# Mutating a nanobody against Veg protein

The starting design is a 118-residue nanobody that sits against Veg protein from Actinomycetota, with CDR3 running along the target's N-terminal segment.

Target sequence: MKVNVLQRIREDLKECLGEKLKVRANKGRKVVVENMAVLEETYPHVFVVRVDAKTAPGQRISYSYTDIITKTVELSKPDSEEDMFVWLSS

Starting nanobody: QVQLQESGGGLVQAGGSLRLSCAASGYTVSINLNGWYRQAPGKEREFVAAIDSGGRTYYADSVKGRFTISRDNAKNTVYLQMNSLKPEDTAVYYCAAFVEEGDLYLYWGQGTQVTVSS

In silico complex, binder last:
Amino acid sequence: MKVNVLQRIREDLKECLGEKLKVRANKGRKVVVENMAVLEETYPHVFVVRVDAKTAPGQRISYSYTDIITKTVELSKPDSEEDMFVWLSS
Amino acid sequence: QVQLQESGGGLVQAGGSLRLSCAASGYTVSINLNGWYRQAPGKEREFVAAIDSGGRTYYADSVKGRFTISRDNAKNTVYLQMNSLKPEDTAVYYCAAFVEEGDLYLYWGQGTQVTVSS
């Protein structure tokens, strides 16, 4: 059985365009940074978020879909404890 | 026609070691992302480890320092060396391949059982 991983990730993210997400990024050596960010853009292999910051302008950060797959970045909706992409491991 | 065949599972006492192998065909391991997942009874399948085309490795926190993913490009095979095994590591272990075929496709092996007795 095969799953088109990028298509499904893109579809999930497109449903959240313009919405705030909780972004948990693993910086290595047990350093984890968690920020609220708005999902601004999706591209064929990357997506772009803008981190909530009161010191405008907010920082734009891009991540690859591989970052999702390897758990380098984990995304969840603000009112959920569950990773948006739990289906990757199910 | 991608095929993944896991082997090397079995019963081992806590503190022991096992090496899992994933023989791959229908794609080239060295230029794709390959990984291991596991599913314990009554739990969701979870990420364990991955190795990318550049040889960079990734690990779940629960296995860091104990498990090592590697590959042998000549044999088109991916390995998982599991050391200091705990009863909590008991699961079916699945090989996974993320293969670039225009888009990115996920393929699963059939799984191999690992049982760690206390």

Residues are numbered sequentially along each chain, without an antibody numbering scheme. CDR3 forms backbone hydrogen bonds with target V3 and V5, and salt bridges with target K2 and R10. Binder L33, F47 and Y58 gather around target I69, T70 and K71, while framework residues Y37 and R45 meet target S89.

All structures and binding outcomes here are computed predictions, and none comes from an experiment. Each mutant is made from, and compared with, the best design so far, called the incumbent.

## 1. Position 33

Q: In CDR1, L33 rests against target I69 and T70. What does L to I at position 33 do?

A: Predicted affinity increases, and the mutant becomes the incumbent. I33 only grazes target T66, and binder F47 loses touch with target T70, so the contacts do not explain the gain.

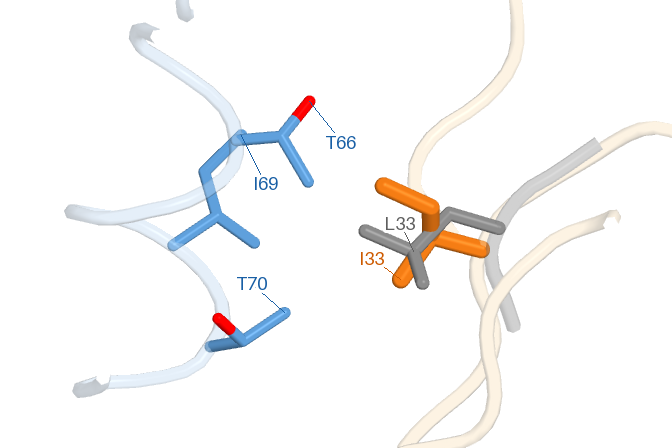
L to I at position 33, with the old side chain gray, the new one orange, and target T66, I69 and T70 blue. These views use one predicted model apiece and draw its polar contacts as dashes; the discussion ignores those that don't recur across predictions.

## 2. Position 58

Q: Y58 in CDR2 lies against target T70. How does Y to I at position 58 fare?

A: Predicted binding is much weaker, so Y58 stays. Although I58 reaches target N26, T70 and K71, a purely hydrophobic side chain may suit these polar neighbours poorly.

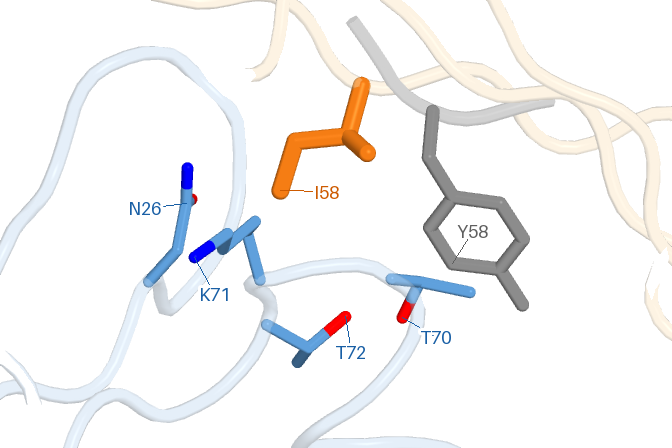
Y to I at position 58, with target N26, T70, K71 and T72.

## 3. Position 107

Q: Y107 in CDR3 leans on target K2. What follows from Y to E at position 107?

A: Predicted affinity is about the same, and the incumbent stands. E107 keeps the contact and adds a salt bridge to target K2. Binder E44, however, now lies near target E82, and their repulsion may offset it.

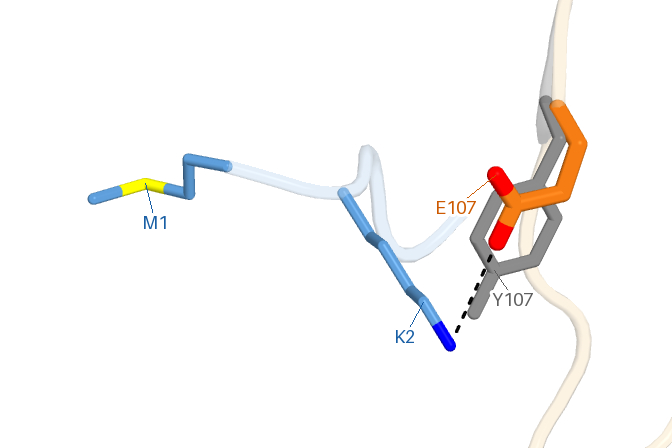
Y to E at position 107, with target M1 and K2.

## 4. Position 28

Q: T28 in CDR1 has no consistent contact with the target. What happens with T to S at position 28?

A: Predicted binding is essentially unchanged, and T28 remains. Serine finds no steady partner either, so the missing methyl group probably matters little.

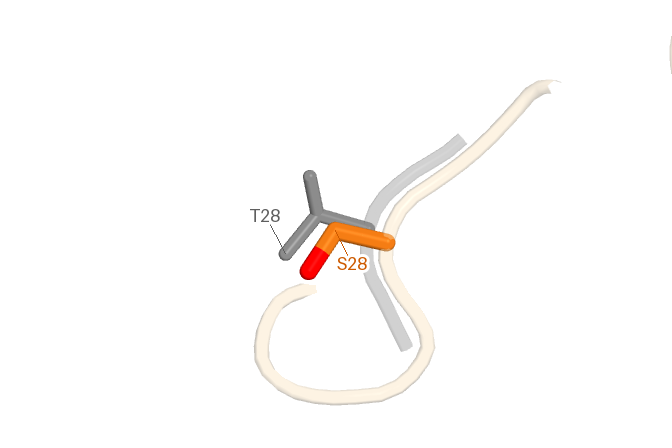
T to S at position 28, with no target residue close enough to draw.

## 5. Position 104

Q: L104 in CDR3 touches target V5 and L6, and its backbone hydrogen-bonds to that of V5. What does L to K at position 104 bring?

A: It brings a large predicted loss and is dropped. The binder cannot be placed reliably, perhaps because a charged side chain fits badly against two hydrophobic ones.

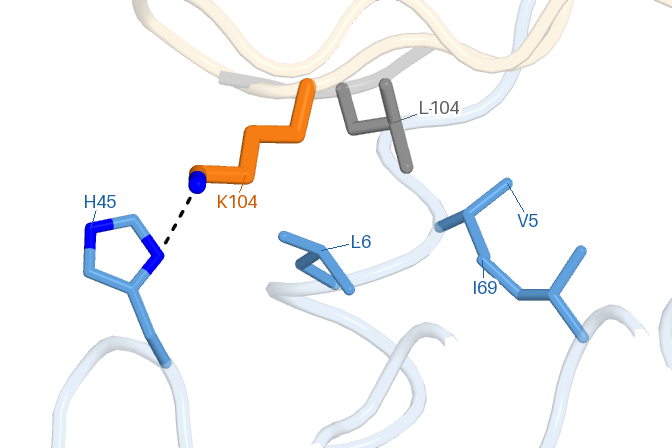
L to K at position 104, with target V5, L6, H45 and I69.

## 6. Position 98

Q: The ring of F98 in CDR3 meets target V5 and I69. How does F to E at position 98 compare?

A: Predicted affinity is far lower, and F98 stays. The complex becomes uncertain. Burying a carboxylate against this hydrophobic patch is probably costly.

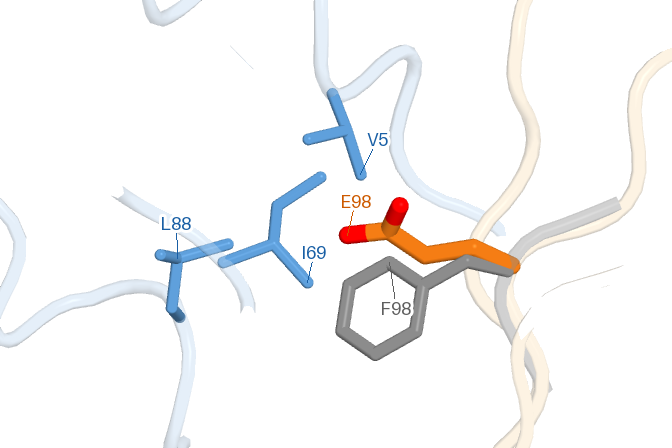
F to E at position 98, laid onto the earlier design's pose, with target V5, I69 and L88.

## 7. Position 33

Q: I33 in CDR1 just brushes target T66. What comes of I to Y at position 33?

A: Predicted affinity decreases sharply, so I33 is retained. No dependable binding arrangement emerges. A site that accepts leucine and isoleucine may lack room for tyrosine's ring.

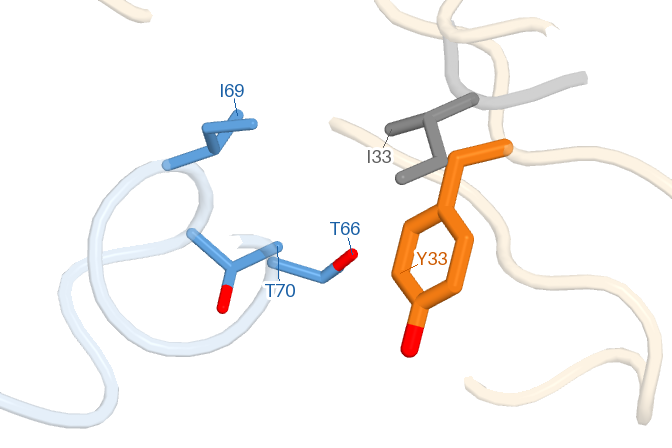
I to Y at position 33, with target T66, I69 and T70.

## 8. Position 98

Q: Binder F98 contacts target V5 and I69. What about F to I at position 98?

A: Predicted binding is far weaker, and the incumbent holds. The binder's placement is unresolved. Isoleucine is also hydrophobic, which suggests that the ring's size or flat shape matters.

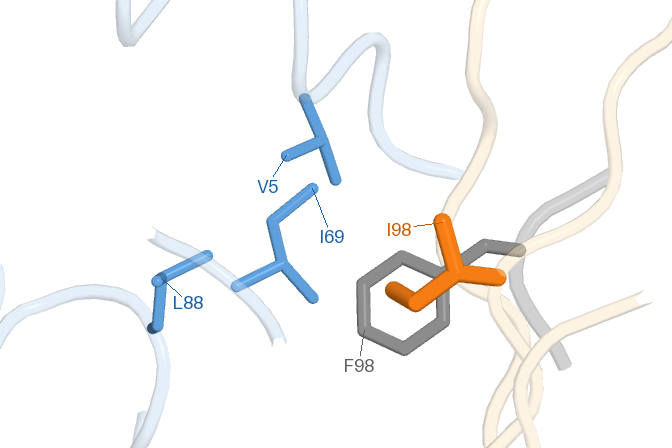
F to I at position 98, with target V5, I69 and L88.

## 9. Position 103

Q: D103 in CDR3 touches and hydrogen-bonds to target N4, and forms a salt bridge with target R10. What does D to K at position 103 do?

A: Predicted affinity is higher, and K103 is carried forward. Lysine still touches target N4 but loses both polar bonds. Elsewhere, binder F98 gains contact with target L88, while binder L106 loses its backbone hydrogen bond to target V3. The loop may settle more favorably, but the contacts give no clear explanation.

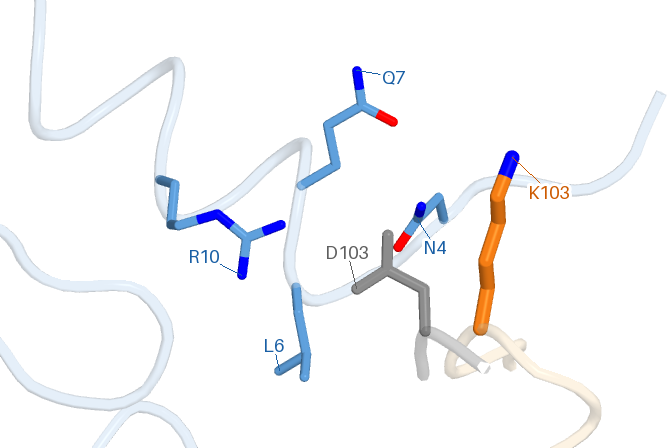
D to K at position 103, with target N4, L6, Q7 and R10.

## 10. Position 107

Q: Binder Y107 lies alongside target K2. How does Y to G at position 107 turn out?

A: The predicted loss is large, and Y107 stays. The model gives no trustworthy complex. Unlike tyrosine or glutamate, glycine offers that lysine no side chain, and it may also loosen CDR3.

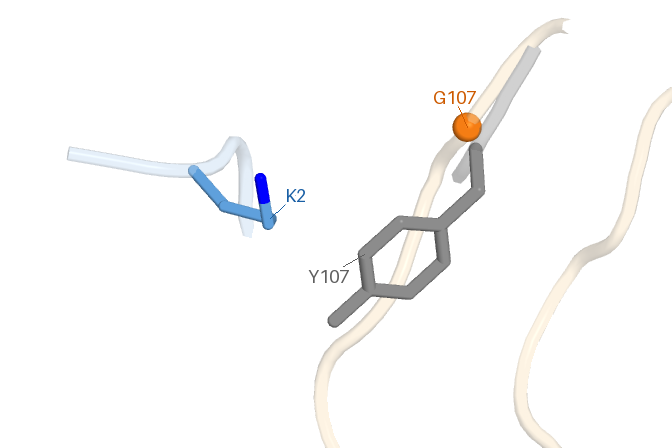
Y to G at position 107, laid onto the earlier design's pose, with target K2.

## 11. Position 98

Q: Binder F98 now touches target V5, I69 and L88. What follows from F to S at position 98?

A: Predicted affinity decreases greatly, and the mutant is set aside. Its position on the target is uncertain. Small, polar serine probably leaves the hydrophobic patch uncovered.

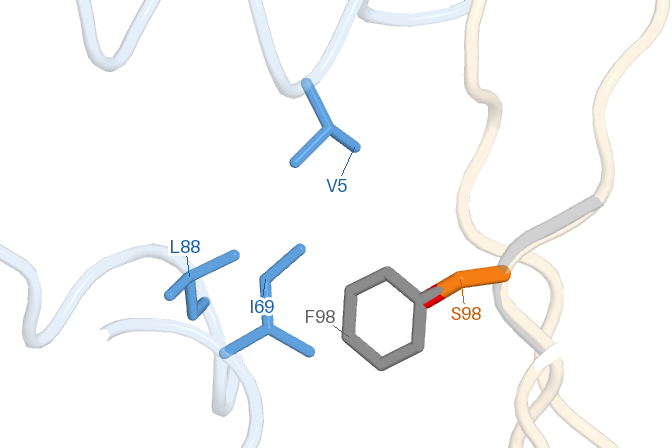
F to S at position 98, laid onto the earlier design's pose, with target V5, I69 and L88.

## 12. Position 105

Q: Y105 in CDR3 spans target K2, V3 and N4. What happens with Y to W at position 105?

A: Predicted binding is weaker, so Y105 remains. Tryptophan touches the same residues, and binder L106 regains its backbone hydrogen bond to target V3. These contacts leave the loss unexplained.

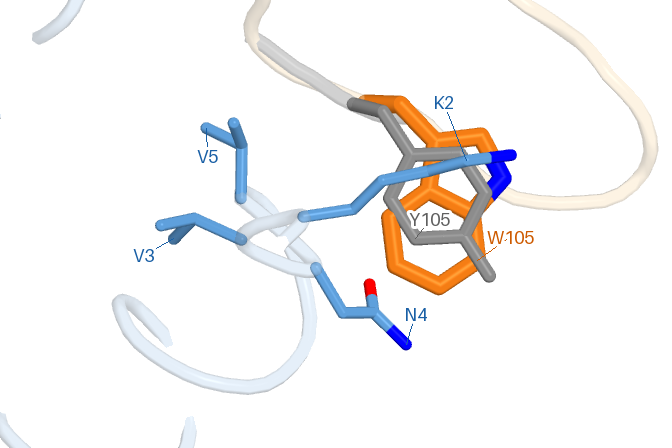
Y to W at position 105, with target K2, V3, N4 and V5.

## 13. Position 106

Q: L106 in CDR3 makes only glancing contact with target V3, V5 and L88. How does L to Y at position 106 fare?

A: Predicted affinity is much lower, and the mutation is discarded. The binder has no well-defined placement, possibly because the larger ring crowds this part of the interface.

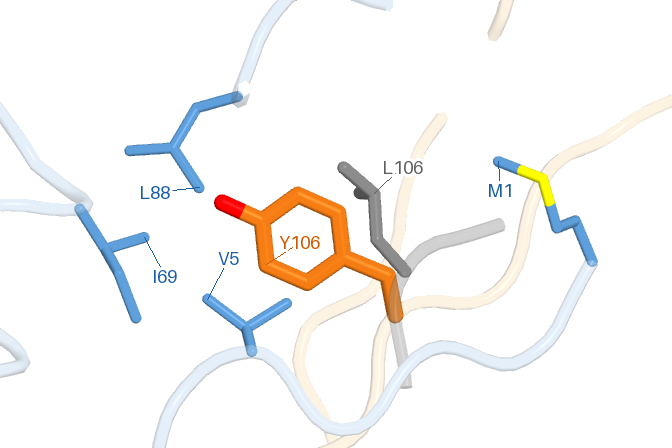
L to Y at position 106, with target M1, V5, I69 and L88.

## 14. Position 58

Q: Binder Y58 rests on target T70. What does Y to S at position 58 bring?

A: It brings a predicted gain, making this mutant the incumbent. S58 hydrogen-bonds to the backbone of target T70, and binder A50 now touches T70 too. A small polar side chain may let CDR2 approach closely while supplying a bond that isoleucine cannot.

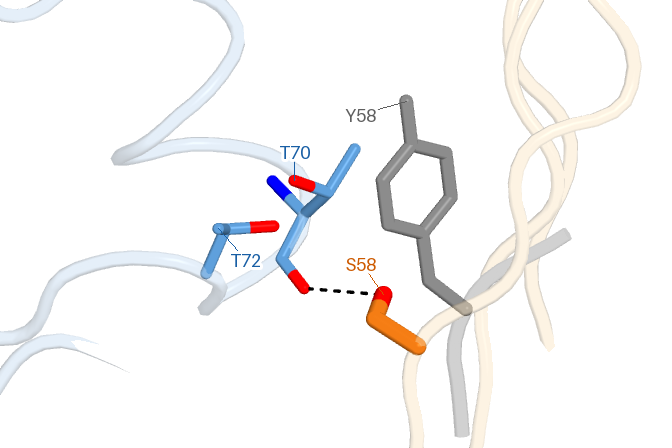
Y to S at position 58, with target T70 and T72.

## 15. Position 98

Q: Binder F98 sits among target V5, I69 and L88. How does F to L at position 98 compare?

A: Predicted binding is much weaker, and F98 is kept. No reliable complex emerges. Leucine, though hydrophobic, may not fill the space as the ring does.

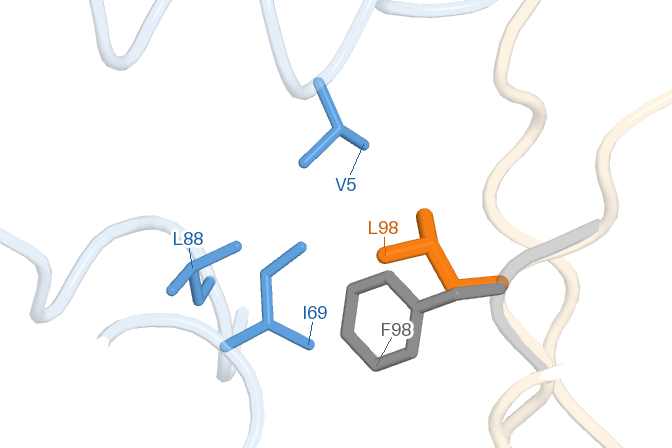
F to L at position 98, laid onto the earlier design's pose, with target V5, I69 and L88.

## 16. Position 98

Q: With K103 and S58 now in the binder, F98 meets target V5, I69 and L88. What does F to I at position 98 do here?

A: Predicted affinity is again far lower, and the incumbent stands. The placement is doubtful once more, suggesting that the intervening mutations have not eased the need for the ring.

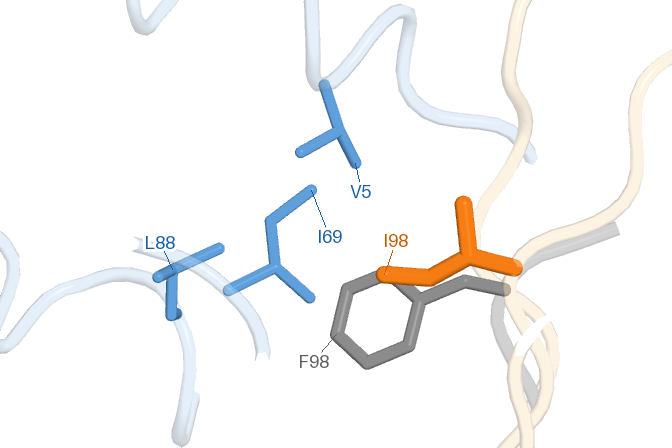
F to I at position 98, with target V5, I69 and L88.

## 17. Position 106

Q: Binder L106 skims target V3, V5 and L88. What comes of L to Y at position 106 now that the binder carries S58?

A: The predicted loss is again large, so L106 stays. This time Y106 lies against target V3 and V5, and both it and binder W108 hydrogen-bond to the backbone of target S90. The added contacts do not account for the loss, though accommodating the ring may introduce strain.

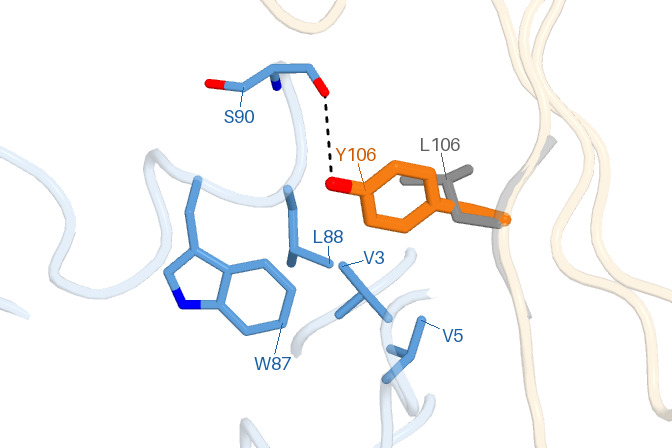
L to Y at position 106, with target V3, V5, W87, L88 and S90.

## What this target wants from a binder

The best design is mutant 14, combining L to I at position 33, D to K at position 103 and Y to S at position 58. Its predicted binding is far stronger than the starting design's, and its interface is modelled with confidence.

Final nanobody: QVQLQESGGGLVQAGGSLRLSCAASGYTVSININGWYRQAPGKEREFVAAIDSGGRTSYADSVKGRFTISRDNAKNTVYLQMNSLKPEDTAVYYCAAFVEEGKLYLYWGQGTQVTVSS

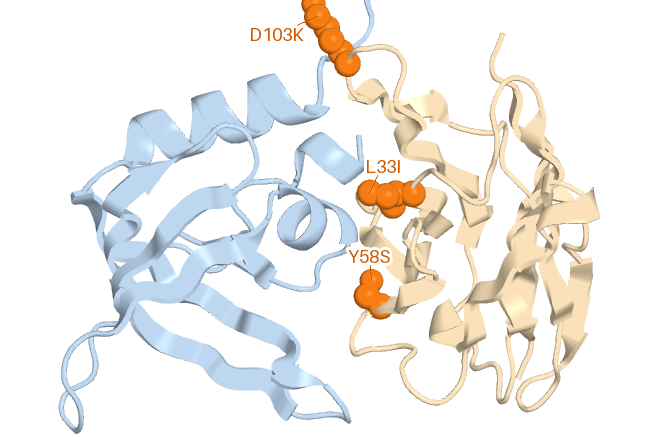
The final complex, with the target pale blue, the binder pale orange and side chains that differ from the start as orange spheres.

The predictions favor a hydrophobic core in CDR3, with F98 against target V5, I69 and L88, and L104 against target V5 and L6. Along the target's N-terminus, they prefer tyrosine to tryptophan at binder position 105 and lysine to aspartate at 103, while 107 accepts tyrosine or glutamate beside target K2. Near target T66, I69 and T70, they favor isoleucine at 33 and a small hydrogen-bonding serine at 58.

They argue against glutamate, serine, isoleucine or leucine at 98, lysine at 104, glycine at 107, isoleucine at 58, and tyrosine at 33 or 106. An added contact or salt bridge does not by itself mean higher predicted affinity.